# Worked Variants: Fitting a Nanobody to an Acidic, Greasy Groove

The target is a DUF2442 domain-containing protein from Verrucomicrobiota; the chain shown may be one domain of it. The binder is a nanobody. Residues are numbered sequentially along each chain, not by an antibody scheme.

Target sequence: MRSHLKALRHNGDFRIVFSYADGLVAELDFGQYVGMEQGPVVEALQDEQFFDQAFVDHGALTWPSGYDVCPDVLRFWCEQGRVCSHEETDAYFLHALPRAEPAGK

Starting binder sequence: QVQLQESGGGLVQAGGSLRLSCAASGTSYSINIMGWYRQAPGKERELVAGITSAGITKYADSVKSRFTISRDNAKNTVYLQMNSLKPEDTAVYYCAALFLFDSSGFYWGQGTQVTVSS

Backbone model:
């Protein structure tokens, strides 16, 4: 719920302003995220016209191709005030893995 | 659809070793975090080990120094080398995958039984 994205607004040059129901507002610069060293996963996003088609789908940052960013990841970046590196993001979520899970779905 | 398939479980005497493998299929993307959980009868499923695509690892205190997690990113496969096994390691071991992008979410395998006899 806290990570459920309420709204986004494109601000040009691979920048997006995100808004959450709890009052968090952050502008993030995706210029480095969509950079040339990313694999095929982010290559389509390098086209600014396509990048600007991002929207909110069920609280997640989503592009028309179906590519999305986990709501918890985006919330983490918004709280940091920047798009964090792959290593930083992966390490954060490795550390945040639940120690125990109930059995089932 | 993402599917995780564990293998390598079985019966082993205390002090012995086993190596678990888990292959992911149904995705063309690299998996951000892979790991192992285990569940003994009557207990919650607990984290055993996790590993990022860059090779950064995390272990439960109870398995530190005895278990080693590794992965082969090209095959989307994670491994758990289990040494110096104890009866308290007896559990169903579940592979887990966490995608942070594109089909983001937490995915589970069906589990493989590890039984350590005294």
């Amino acid at each position: 719920m806290r990570s459920h994205l309420k709204a986004l607004r494109h601000n040009g040059d691979f920048r997006i302003v995100f808004s959450y129901a709890d009052g968090l507002v952050a502008e993030l610069d995706f210029g480095q995220y969509v950079g040339m060293e990313q694999g095929p996963v982010v290559e389509a996003l390098q086209d600014e016209q396509f990048f600007d088609q991002a929207f909110v789908d069920h609280g997640a940052l989503t592009w028309p191709s179906g590519y999305d960013v986990c709501p918890d990841v985006l919330r983490f970046w918004c709280e940091q005030g920047r798009v964090c590196s792959h290593e930083e993001t992966d390490a954060y979520f490795l550390h945040a893995l639940p120690r125990a899970e109930p059995a089932g779905k | 659809q993402v599917q995780l398939q564990e293998s390598g479980g079985g019966l082993v005497q205390a002090g012995g070793s086993l190596r678990l493998s888990c292959a992911a299929s149904g995705t063309s993307y690299s998996i951000n975090i892979m790991g192992w959980y285990r569940q003994a009868p009557g207990k919650e499923r607990e984290l055993v080990a996790g590993i990022t695509s860059a090779g950064i690892t995390k272990y439960a205190d109870s398995v530190k120094s005895r278990f080693t997690i590794s992965r082969d990113n090209a095959k989307n496969t994670v491994y758990l080398q289990m040494n110096s096994l104890k009866p308290e390691d007896t559990a169903v071991y579940y592979c887990a995958a966490l995608f942070l992008f594109d089909s983001s979410g937490f995915y589970w395998g069906q589990g493989t039984q590890v039984t350590v006899s005294s």

The site poses a mixed chemical problem. Target residues Y33, V69, V73 and W77 form a mostly nonpolar, aromatic pocket, while the acids D68 and D90 sit close by. Beyond them, the stretch from F93 to E101 offers greasy side chains and exposed backbone. A binder must fill the first, satisfy the second and hydrogen-bond along the third. At the start, binder F101 in CDR3 occupies the pocket, CDR2 lies over L94, and framework residues line the stretch from L97 to E101.

Every structure and every outcome below is computed, not measured, so each effect on binding should be read as a prediction drawn from modelled complexes.

## S53R

Problem: Binder S53, in CDR2, only grazes the target's D90. The replacement is S53R, exchanging a small polar side chain for a long, positively charged one. What happens beside an acid?

Solution: Predicted affinity is higher, and this variant becomes the baseline. R53 forms a salt bridge with D90 and packs against H86. The likely reason is charge: a basic side chain suits an acidic neighbour that serine hardly uses.

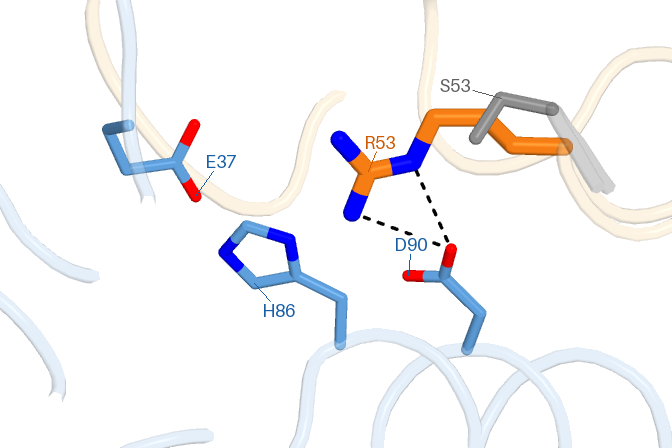
Close-up of S53R, with the old side chain in gray, the new one in orange and target residues E37, H86 and D90 in blue. The close-ups each come from a single predicted structure, whose polar contacts are dashed; the text follows the consensus of the predictions, so the two can differ.

## T57S/F101L

Problem: T57, in CDR2, makes only slight contact with target L94. F101, in CDR3, packs on Y33, Y67, V69, V73 and W77. The variant combines T57S with F101L. Can a smaller, non-aromatic side chain serve the pocket?

Solution: This is a poorer predicted binder, so the baseline stays. L101 keeps only Y33 and V69, while S57 touches L94 as lightly as before. Leucine probably fills the aromatic pocket less well, though the pair is not tested separately.

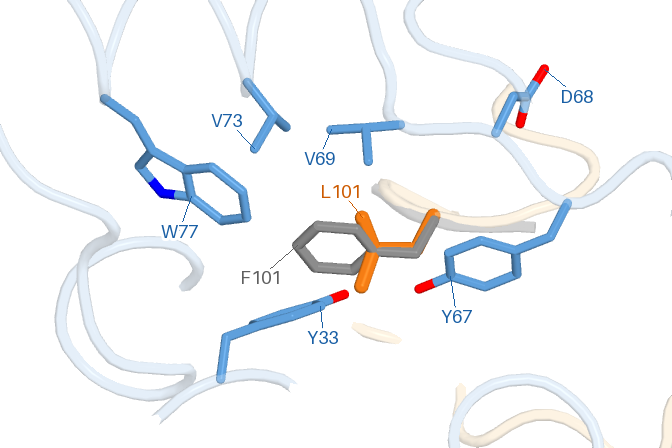
Close-up of F101L, with target residues Y33, Y67, D68, V69, V73 and W77 drawn.

## D102H

Problem: D102, in CDR3, packs on target Y67, and its backbone hydrogen-bonds to D68, in part backbone to backbone. Its own acidic side chain therefore sits near another acid. What does D102H change?

Solution: Very little: predicted affinity is about the same, and the baseline is kept. H102 packs on V41 as well as Y67, but the backbone-to-backbone bond with D68 disappears. Elsewhere, R45 loses its packing on E101 and F101 its packing on Y33. Removing a negative charge near D68 may help just enough to offset these losses.

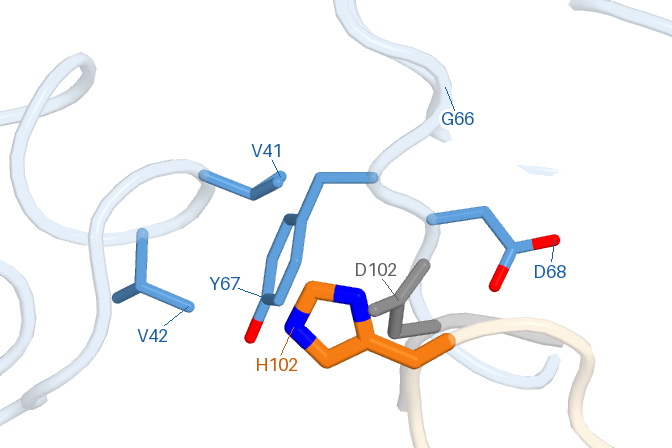
Close-up of D102H, with target residues V41, V42, G66, Y67 and D68 drawn.

## K58F

Problem: K58, in CDR2, packs on target L94, and its side chain hydrogen-bonds to the backbone of H95. K58F offers an aromatic ring instead. Does this spot prefer grease or polarity?

Solution: The replacement is expected to hurt badly, and the baseline does not move. F58 packs on L94 and R99 but has lost the bond to H95. Phenylalanine has no side-chain group to hydrogen-bond with exposed backbone, which probably accounts for much of the drop. The backbone of D102 also loses a hydrogen bond to D68.

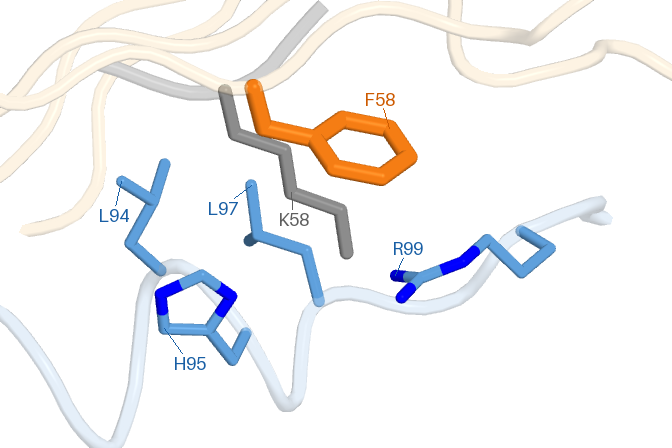
Close-up of K58F, with target residues L94, H95, L97 and R99 drawn.

## K58R/S104H

Problem: The same K58 is now replaced by arginine, which keeps the positive charge. Alongside it comes S104H in CDR3, where S104 packs on target C70. What can two larger polar side chains add?

Solution: Together they are expected to enhance affinity, and this variant is the new baseline. R58 hydrogen-bonds to the backbone of L94, H95 and L97 while packing on L94 and H95. H104 packs on D68, C70 and P71, and hydrogen-bonds to D68 through both side chain and backbone. Greater size and hydrogen-bonding capacity plausibly help at both places, but the gain cannot be divided between them here.

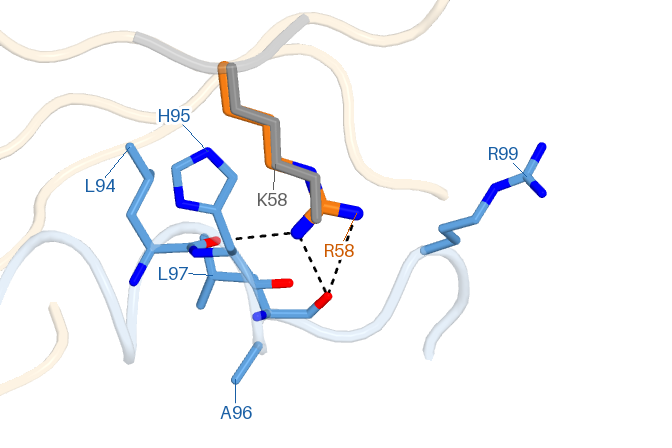
Close-up of K58R, with target residues L94, H95, A96, L97 and R99 drawn.

## T52A/L98I

Problem: T52, in CDR2, packs on target D90 and L94. L98, in CDR3, comes only lightly near F93 and L97. T52A trims the first; L98I reshapes the second. Where does the balance fall?

Solution: Close to level. Predicted affinity is roughly unchanged, so the baseline stands. A52 now merely brushes D90 and L94, whereas I98 packs on L97. A small loss of contact and a small gain may cancel.

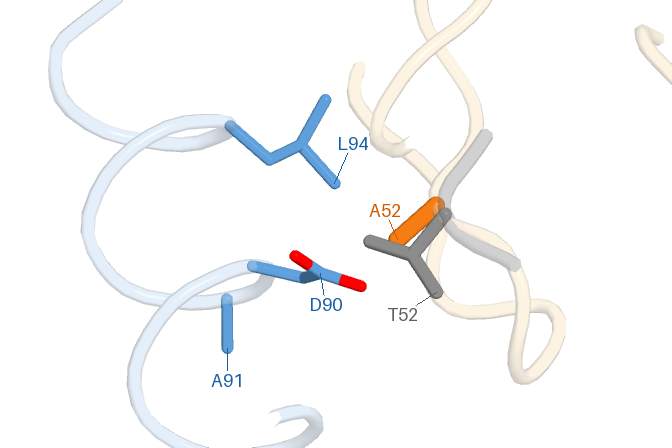
Close-up of T52A, with target residues D90, A91 and L94 drawn.

## I51M

Problem: I51, in CDR2, has only passing contact with target L94. I51M substitutes another nonpolar side chain. Does a change at such a marginal position matter?

Solution: Predicted affinity is lower, and the baseline is retained. M51 meets L94 as faintly as I51 does, so its own contacts explain nothing. The differences lie elsewhere: the backbones of S103 and H104 lose hydrogen bonds to D68, H104 leaves P71, and A54 gains packing on E87. Why a change at 51 should do this is not clear from the model.

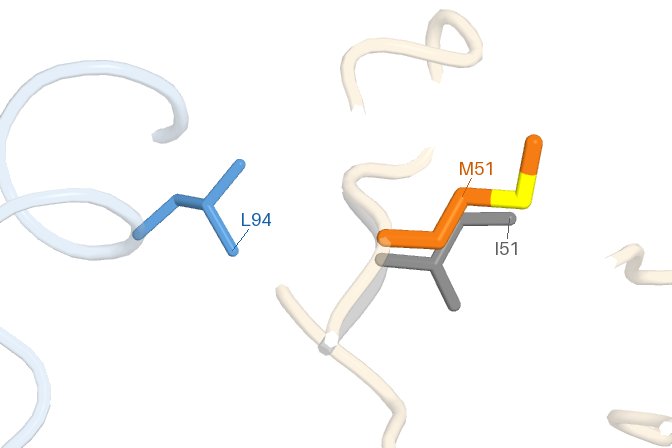
Close-up of I51M, with target residue L94 drawn.

## H104N

Problem: H104 packs on target D68, C70 and P71 and hydrogen-bonds to D68. H104N keeps a polar side chain but makes it smaller and non-aromatic. Is polarity alone enough?

Solution: Apparently not, since this is a poorer predicted binder; the baseline remains. N104 holds no steady contact with the target, and the D102 backbone loses one of its hydrogen bonds to D68. Histidine's larger ring probably covers surface that asparagine cannot. With only one replacement made, the drop belongs to position 104.

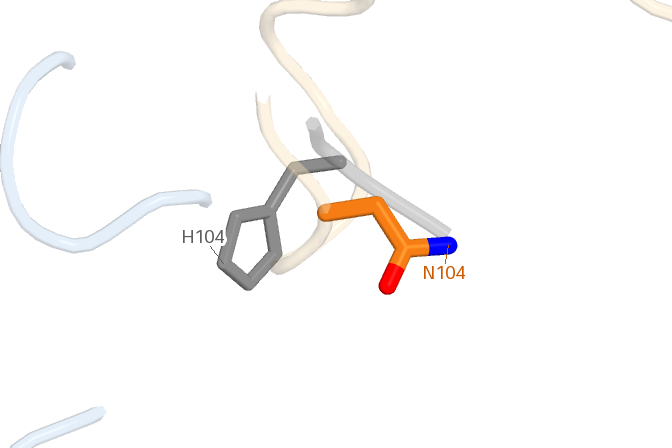
Close-up of H104N, with the old binder laid onto the new pose and no target residue close enough to be drawn.

## R58Y/D102E

Problem: R58 hydrogen-bonds to the backbone of target L94, H95 and L97. D102 packs on Y67 and bonds to D68 through its backbone. R58Y brings in an aromatic ring with a hydroxyl, and D102E lengthens the acid. Can they match the originals?

Solution: The pair is expected to reduce affinity, leaving the baseline as it was. Y58 packs on L94 and R99 and hydrogen-bonds to R99, but all three backbone partners are gone. E102 keeps Y67 and the backbone-to-backbone bond, losing the other bond to D68; F106 also leaves L97. Tyrosine's single hydroxyl is probably a weak substitute for arginine's several polar groups, though D102E may contribute.

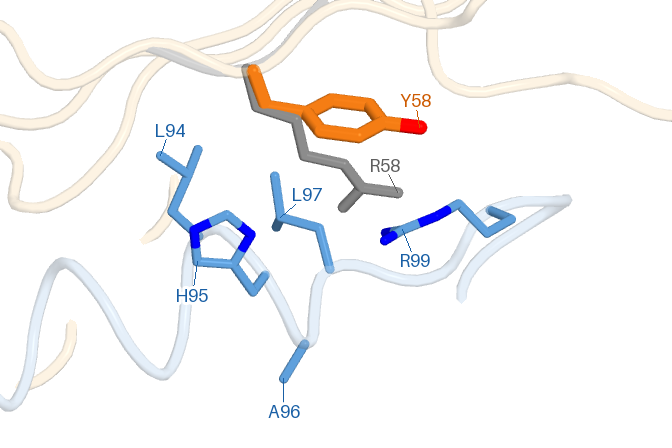
Close-up of R58Y, with target residues L94, H95, A96, L97 and R99 drawn.

## Y29W/L100V

Problem: Y29, in CDR1, lies at the fringe, near target Q38, V41 and V42. L100, in CDR3, packs on V73 and F93 and pairs backbone to backbone with C70. Y29W enlarges one side chain; L100V shortens the other. Which effect dominates?

Solution: Predicted affinity is much lower, and the baseline holds. W29 does pack on Q38, G39, V41 and V42. V100, however, touches V73 and T89, losing F93 and the C70 pairing, and D102 loses both Y67 and its backbone pairing with D68. Valine's smaller size may loosen this part of CDR3, but the replacements are not separated.

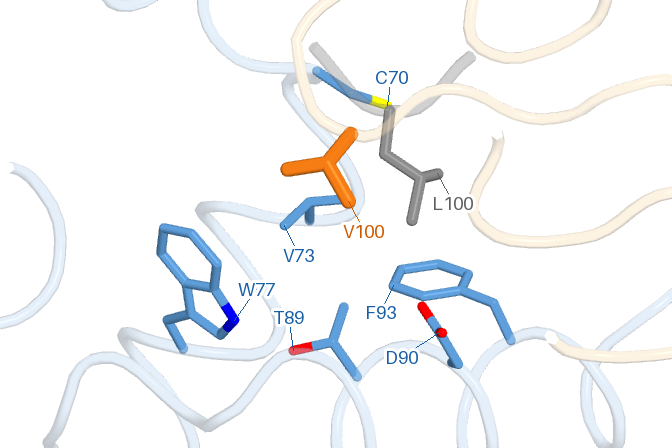
Close-up of L100V, with target residues C70, V73, W77, T89, D90 and F93 drawn.

## N32H/L100Y

Problem: N32, in CDR1, hydrogen-bonds to target D90, and L100 sits between V73 and F93. N32H and L100Y put rings at both positions. Does added aromatic, polar surface pay off near D90?

Solution: This variant is expected to hurt, so the baseline carries on. Y100 keeps the C70 pairing, packs on V73, T89 and D90, and hydrogen-bonds to D90, but H32 has no steady contact. The whole pose shifts: R45 loses its backbone pairing with E101, and L47 loses R99 altogether. Tyrosine's bulk may force the shift, at the framework's expense.

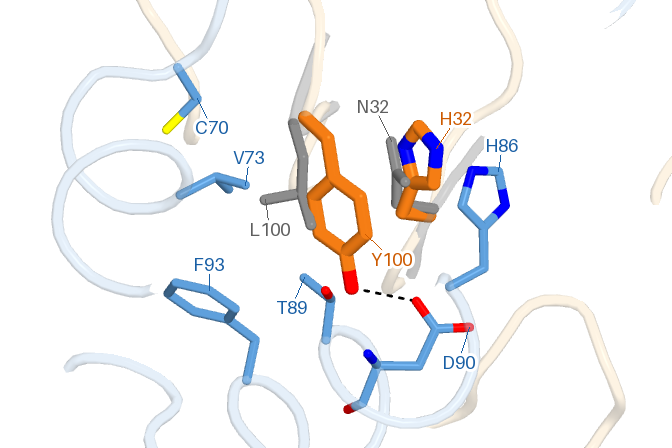
Close-up of L100Y and N32H, with target residues C70, V73, H86, T89, D90 and F93 drawn.

## N32R/G50D

Problem: N32 hydrogen-bonds to target D90; G50, in CDR2, barely reaches L94. N32R adds a positive charge near the acid, and G50D adds a negative one. Does charge matching at 32 carry the pair?

Solution: No. It is a far poorer predicted binder, and the baseline is unchanged. The model does not place this complex reliably, so no contacts can be read from it and the cause stays open. A plausible charge pairing on paper does not guarantee a defined interface.

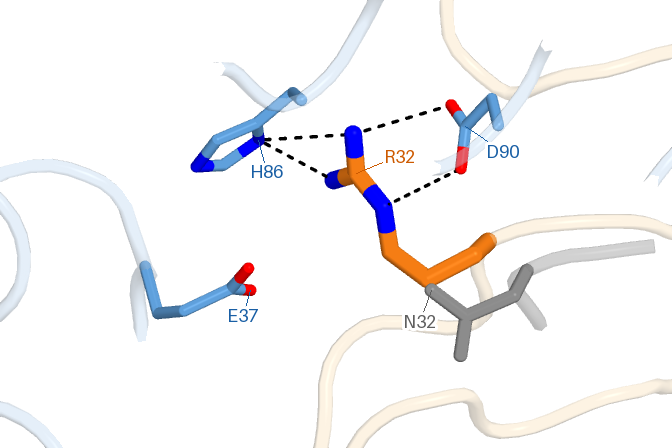
Close-up of N32R, with target residues E37, H86 and D90 drawn.

## S103G

Problem: S103, in CDR3, reaches target D68 through its backbone, not its side chain. S103G removes that side chain and leaves a backbone still able to hydrogen-bond. Is anything lost?

Solution: Yes: predicted affinity is lower, and the baseline persists. G103 has no steady contact, D102 and H104 each lose a backbone hydrogen bond to D68, and F101 leaves Y67. These losses fit the outcome, but the contacts do not show why so small a side chain matters.

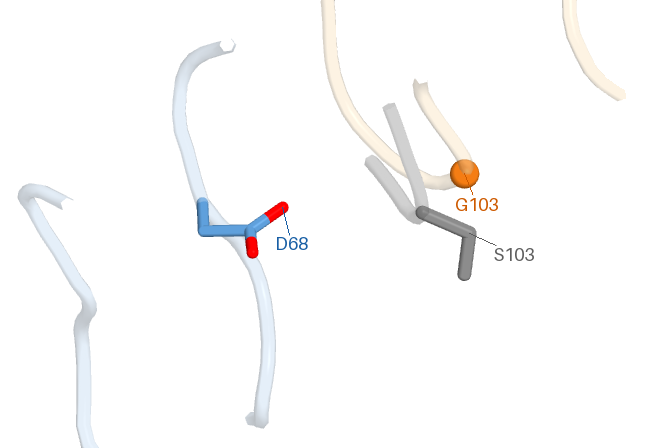
Close-up of S103G, with target residue D68 drawn.

## L98W/D102G

Problem: L98 lies lightly against target F93 and L97, while D102 combines packing on Y67 with backbone bonds to D68. L98W brings a large aromatic side chain; D102G removes the acidic one. What do the two do together?

Solution: They make a better predicted binder, which becomes the baseline. W98 packs on F93 and L97, and G102 keeps its backbone pairing with D68. Y29 now packs on Y67 and N32 on D90, though S103 loses its bond to D68. More nonpolar coverage, less negative charge beside D68, or both may be responsible.

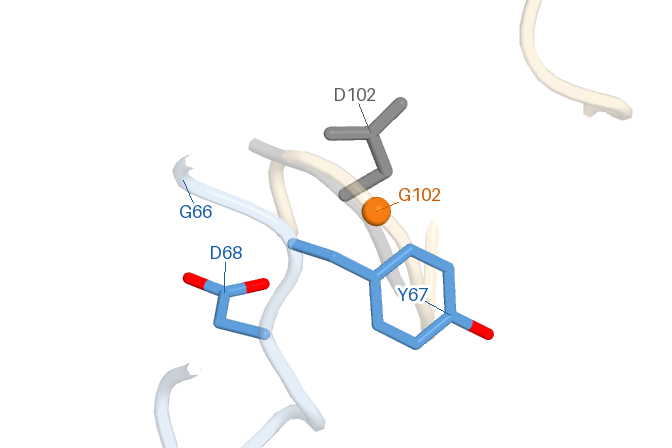
Close-up of D102G, with target residues G66, Y67 and D68 drawn.

## L100N/F106Y

Problem: L100 again packs on target V73 and F93 and pairs with C70, while F106, also in CDR3, packs on L97. L100N introduces a polar amide, and F106Y adds a hydroxyl. Can polarity replace grease here?

Solution: The pair is expected to reduce affinity strongly, and the baseline stays put. N100 keeps C70 and V73 and gains a hydrogen bond to D90, but loses F93; Y106 still packs on L97. F101 also leaves V73. A polar side chain is probably a poor match for the nonpolar surface L100 covers, although F106Y is not ruled out.

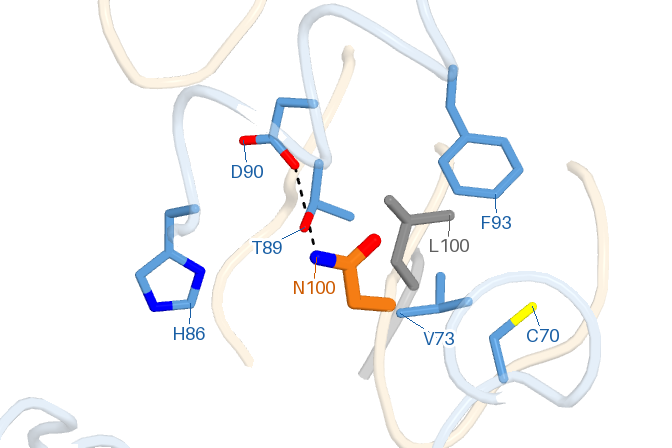
Close-up of L100N, with target residues C70, V73, H86, T89, D90 and F93 drawn.

## F101Y/G102P

Problem: F101 now packs on target Y33, Y67, V69, V73, W77 and H86, next to G102 and its backbone pairing with D68. F101Y adds one hydroxyl; G102P adds a ring. Does the pocket tolerate them?

Solution: Predicted affinity falls far, and the baseline is not replaced. Yet Y101 loses only Y67, which P102 picks up, and the D68 pairing survives; Y29 leaves Y67. The contacts do not account for so large a drop. One possibility is that tyrosine's hydroxyl is costly in a largely nonpolar pocket.

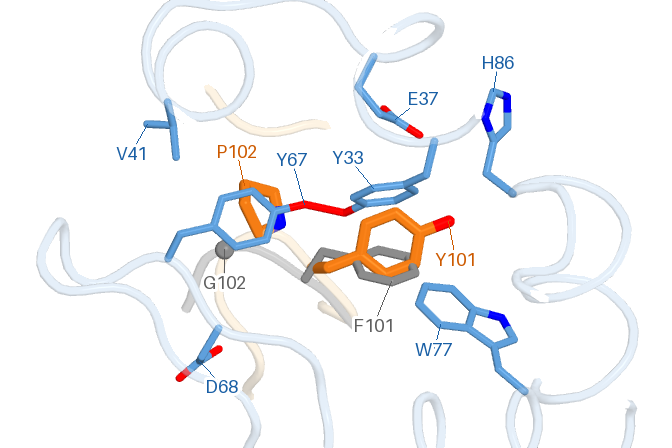
Close-up of F101Y and G102P, with target residues Y33, E37, V41, Y67, D68, W77 and H86 drawn.

## T52D/R58Y

Problem: T52 packs on target D90 and L94, and R58 hydrogen-bonds along the backbone from L94 to L97. T52D places an acid near D90; R58Y returns, now in a different background. How does CDR2 cope?

Solution: Poorly: the variant is expected to hurt a great deal, and the baseline survives. D52 stays against D90 but loses L94, and Y58 keeps only L94. Y37, E44 and R45 also lose framework contacts with P98, A100 and E101. Like charges at D52 and D90 probably repel, while the loss of R58's bonds may add to the damage.

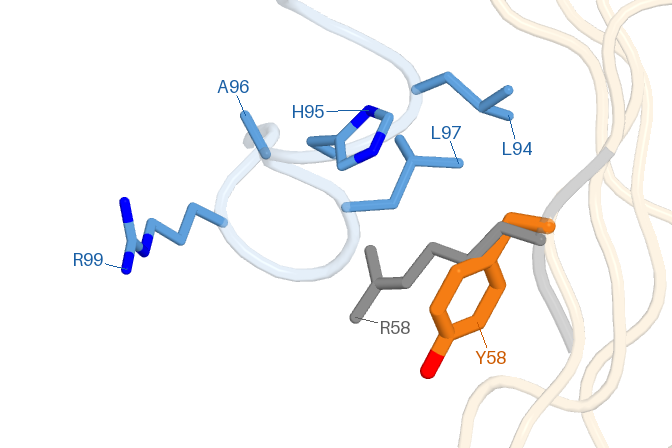
Close-up of R58Y, with target residues L94, H95, A96, L97 and R99 drawn.

## Y29M/G102V

Problem: Y29 packs on target Y67, and G102 pairs with D68 through its backbone. Y29M removes an aromatic ring, and G102V adds a nonpolar side chain. Is the exchange even?

Solution: Far from it: this is a much poorer predicted binder, and the baseline stands. M29 makes no steady contact. V102, though, packs on Y67 and gains a backbone bond to D68, as does S103. Contact gains like these leave the size of the drop unexplained; losing Y29's aromatic packing may be part of it.

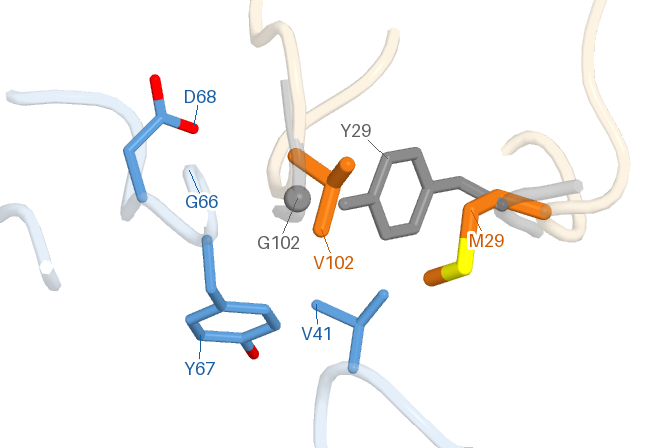
Close-up of G102V and Y29M, with target residues V41, G66, Y67 and D68 drawn.

## The best design

The best predicted binder is the L98W/D102G variant, which also carries S53R, K58R and S104H. Its predicted affinity is far higher than that of the starting design.

Final binder sequence: QVQLQESGGGLVQAGGSLRLSCAASGTSYSINIMGWYRQAPGKERELVAGITRAGITRYADSVKSRFTISRDNAKNTVYLQMNSLKPEDTAVYYCAAWFLFGSHGFYWGQGTQVTVSS

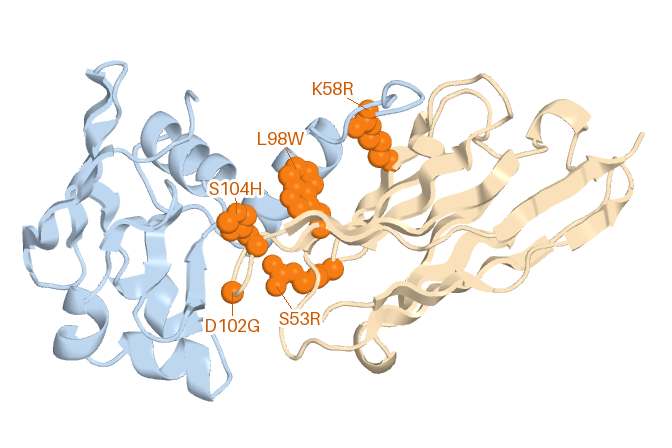
The whole final complex, with the target in pale blue, the binder in pale orange and the side chains that differ from the start shown as orange spheres.

## What this target wants from a binder

The predictions favor a greasy CDR3 core. Position 101 does best with phenylalanine in the pocket of Y33, V69, V73 and W77, and position 100 with leucine against V73 and F93. Their alternatives all do worse, but always in pairs. Tryptophan at 98 looks useful over F93 and L97, though it arrives with D102G.

Around the acids, they favor arginine at 53, facing D90, and histidine at 104, facing D68; asparagine at 104 is poorer on its own. N32 also bonds to D90, and both pairs that replace it do worse. Position 102 works mainly through its backbone. Glycine belongs to the best design, but its separate contribution is unknown. Serine is preferred to glycine at 103.

Position 58 wants a long side chain that can hydrogen-bond to the backbone from L94 to L97. Phenylalanine there is strongly unfavorable by itself, and tyrosine appears only in losing pairs. Arginine's edge over lysine is not isolated from S104H.

The predictions advise against an acid at 52 near D90, and against trading CDR3's nonpolar packing for polarity. They also advise against judging by contact counts alone, because some variants keep or gain contacts and still fall far. The framework contacts of Y37, E44, R45, L47 and W108 along L97 to E101 are never edited directly, but poses that lose several of them fare worse, so they seem worth preserving.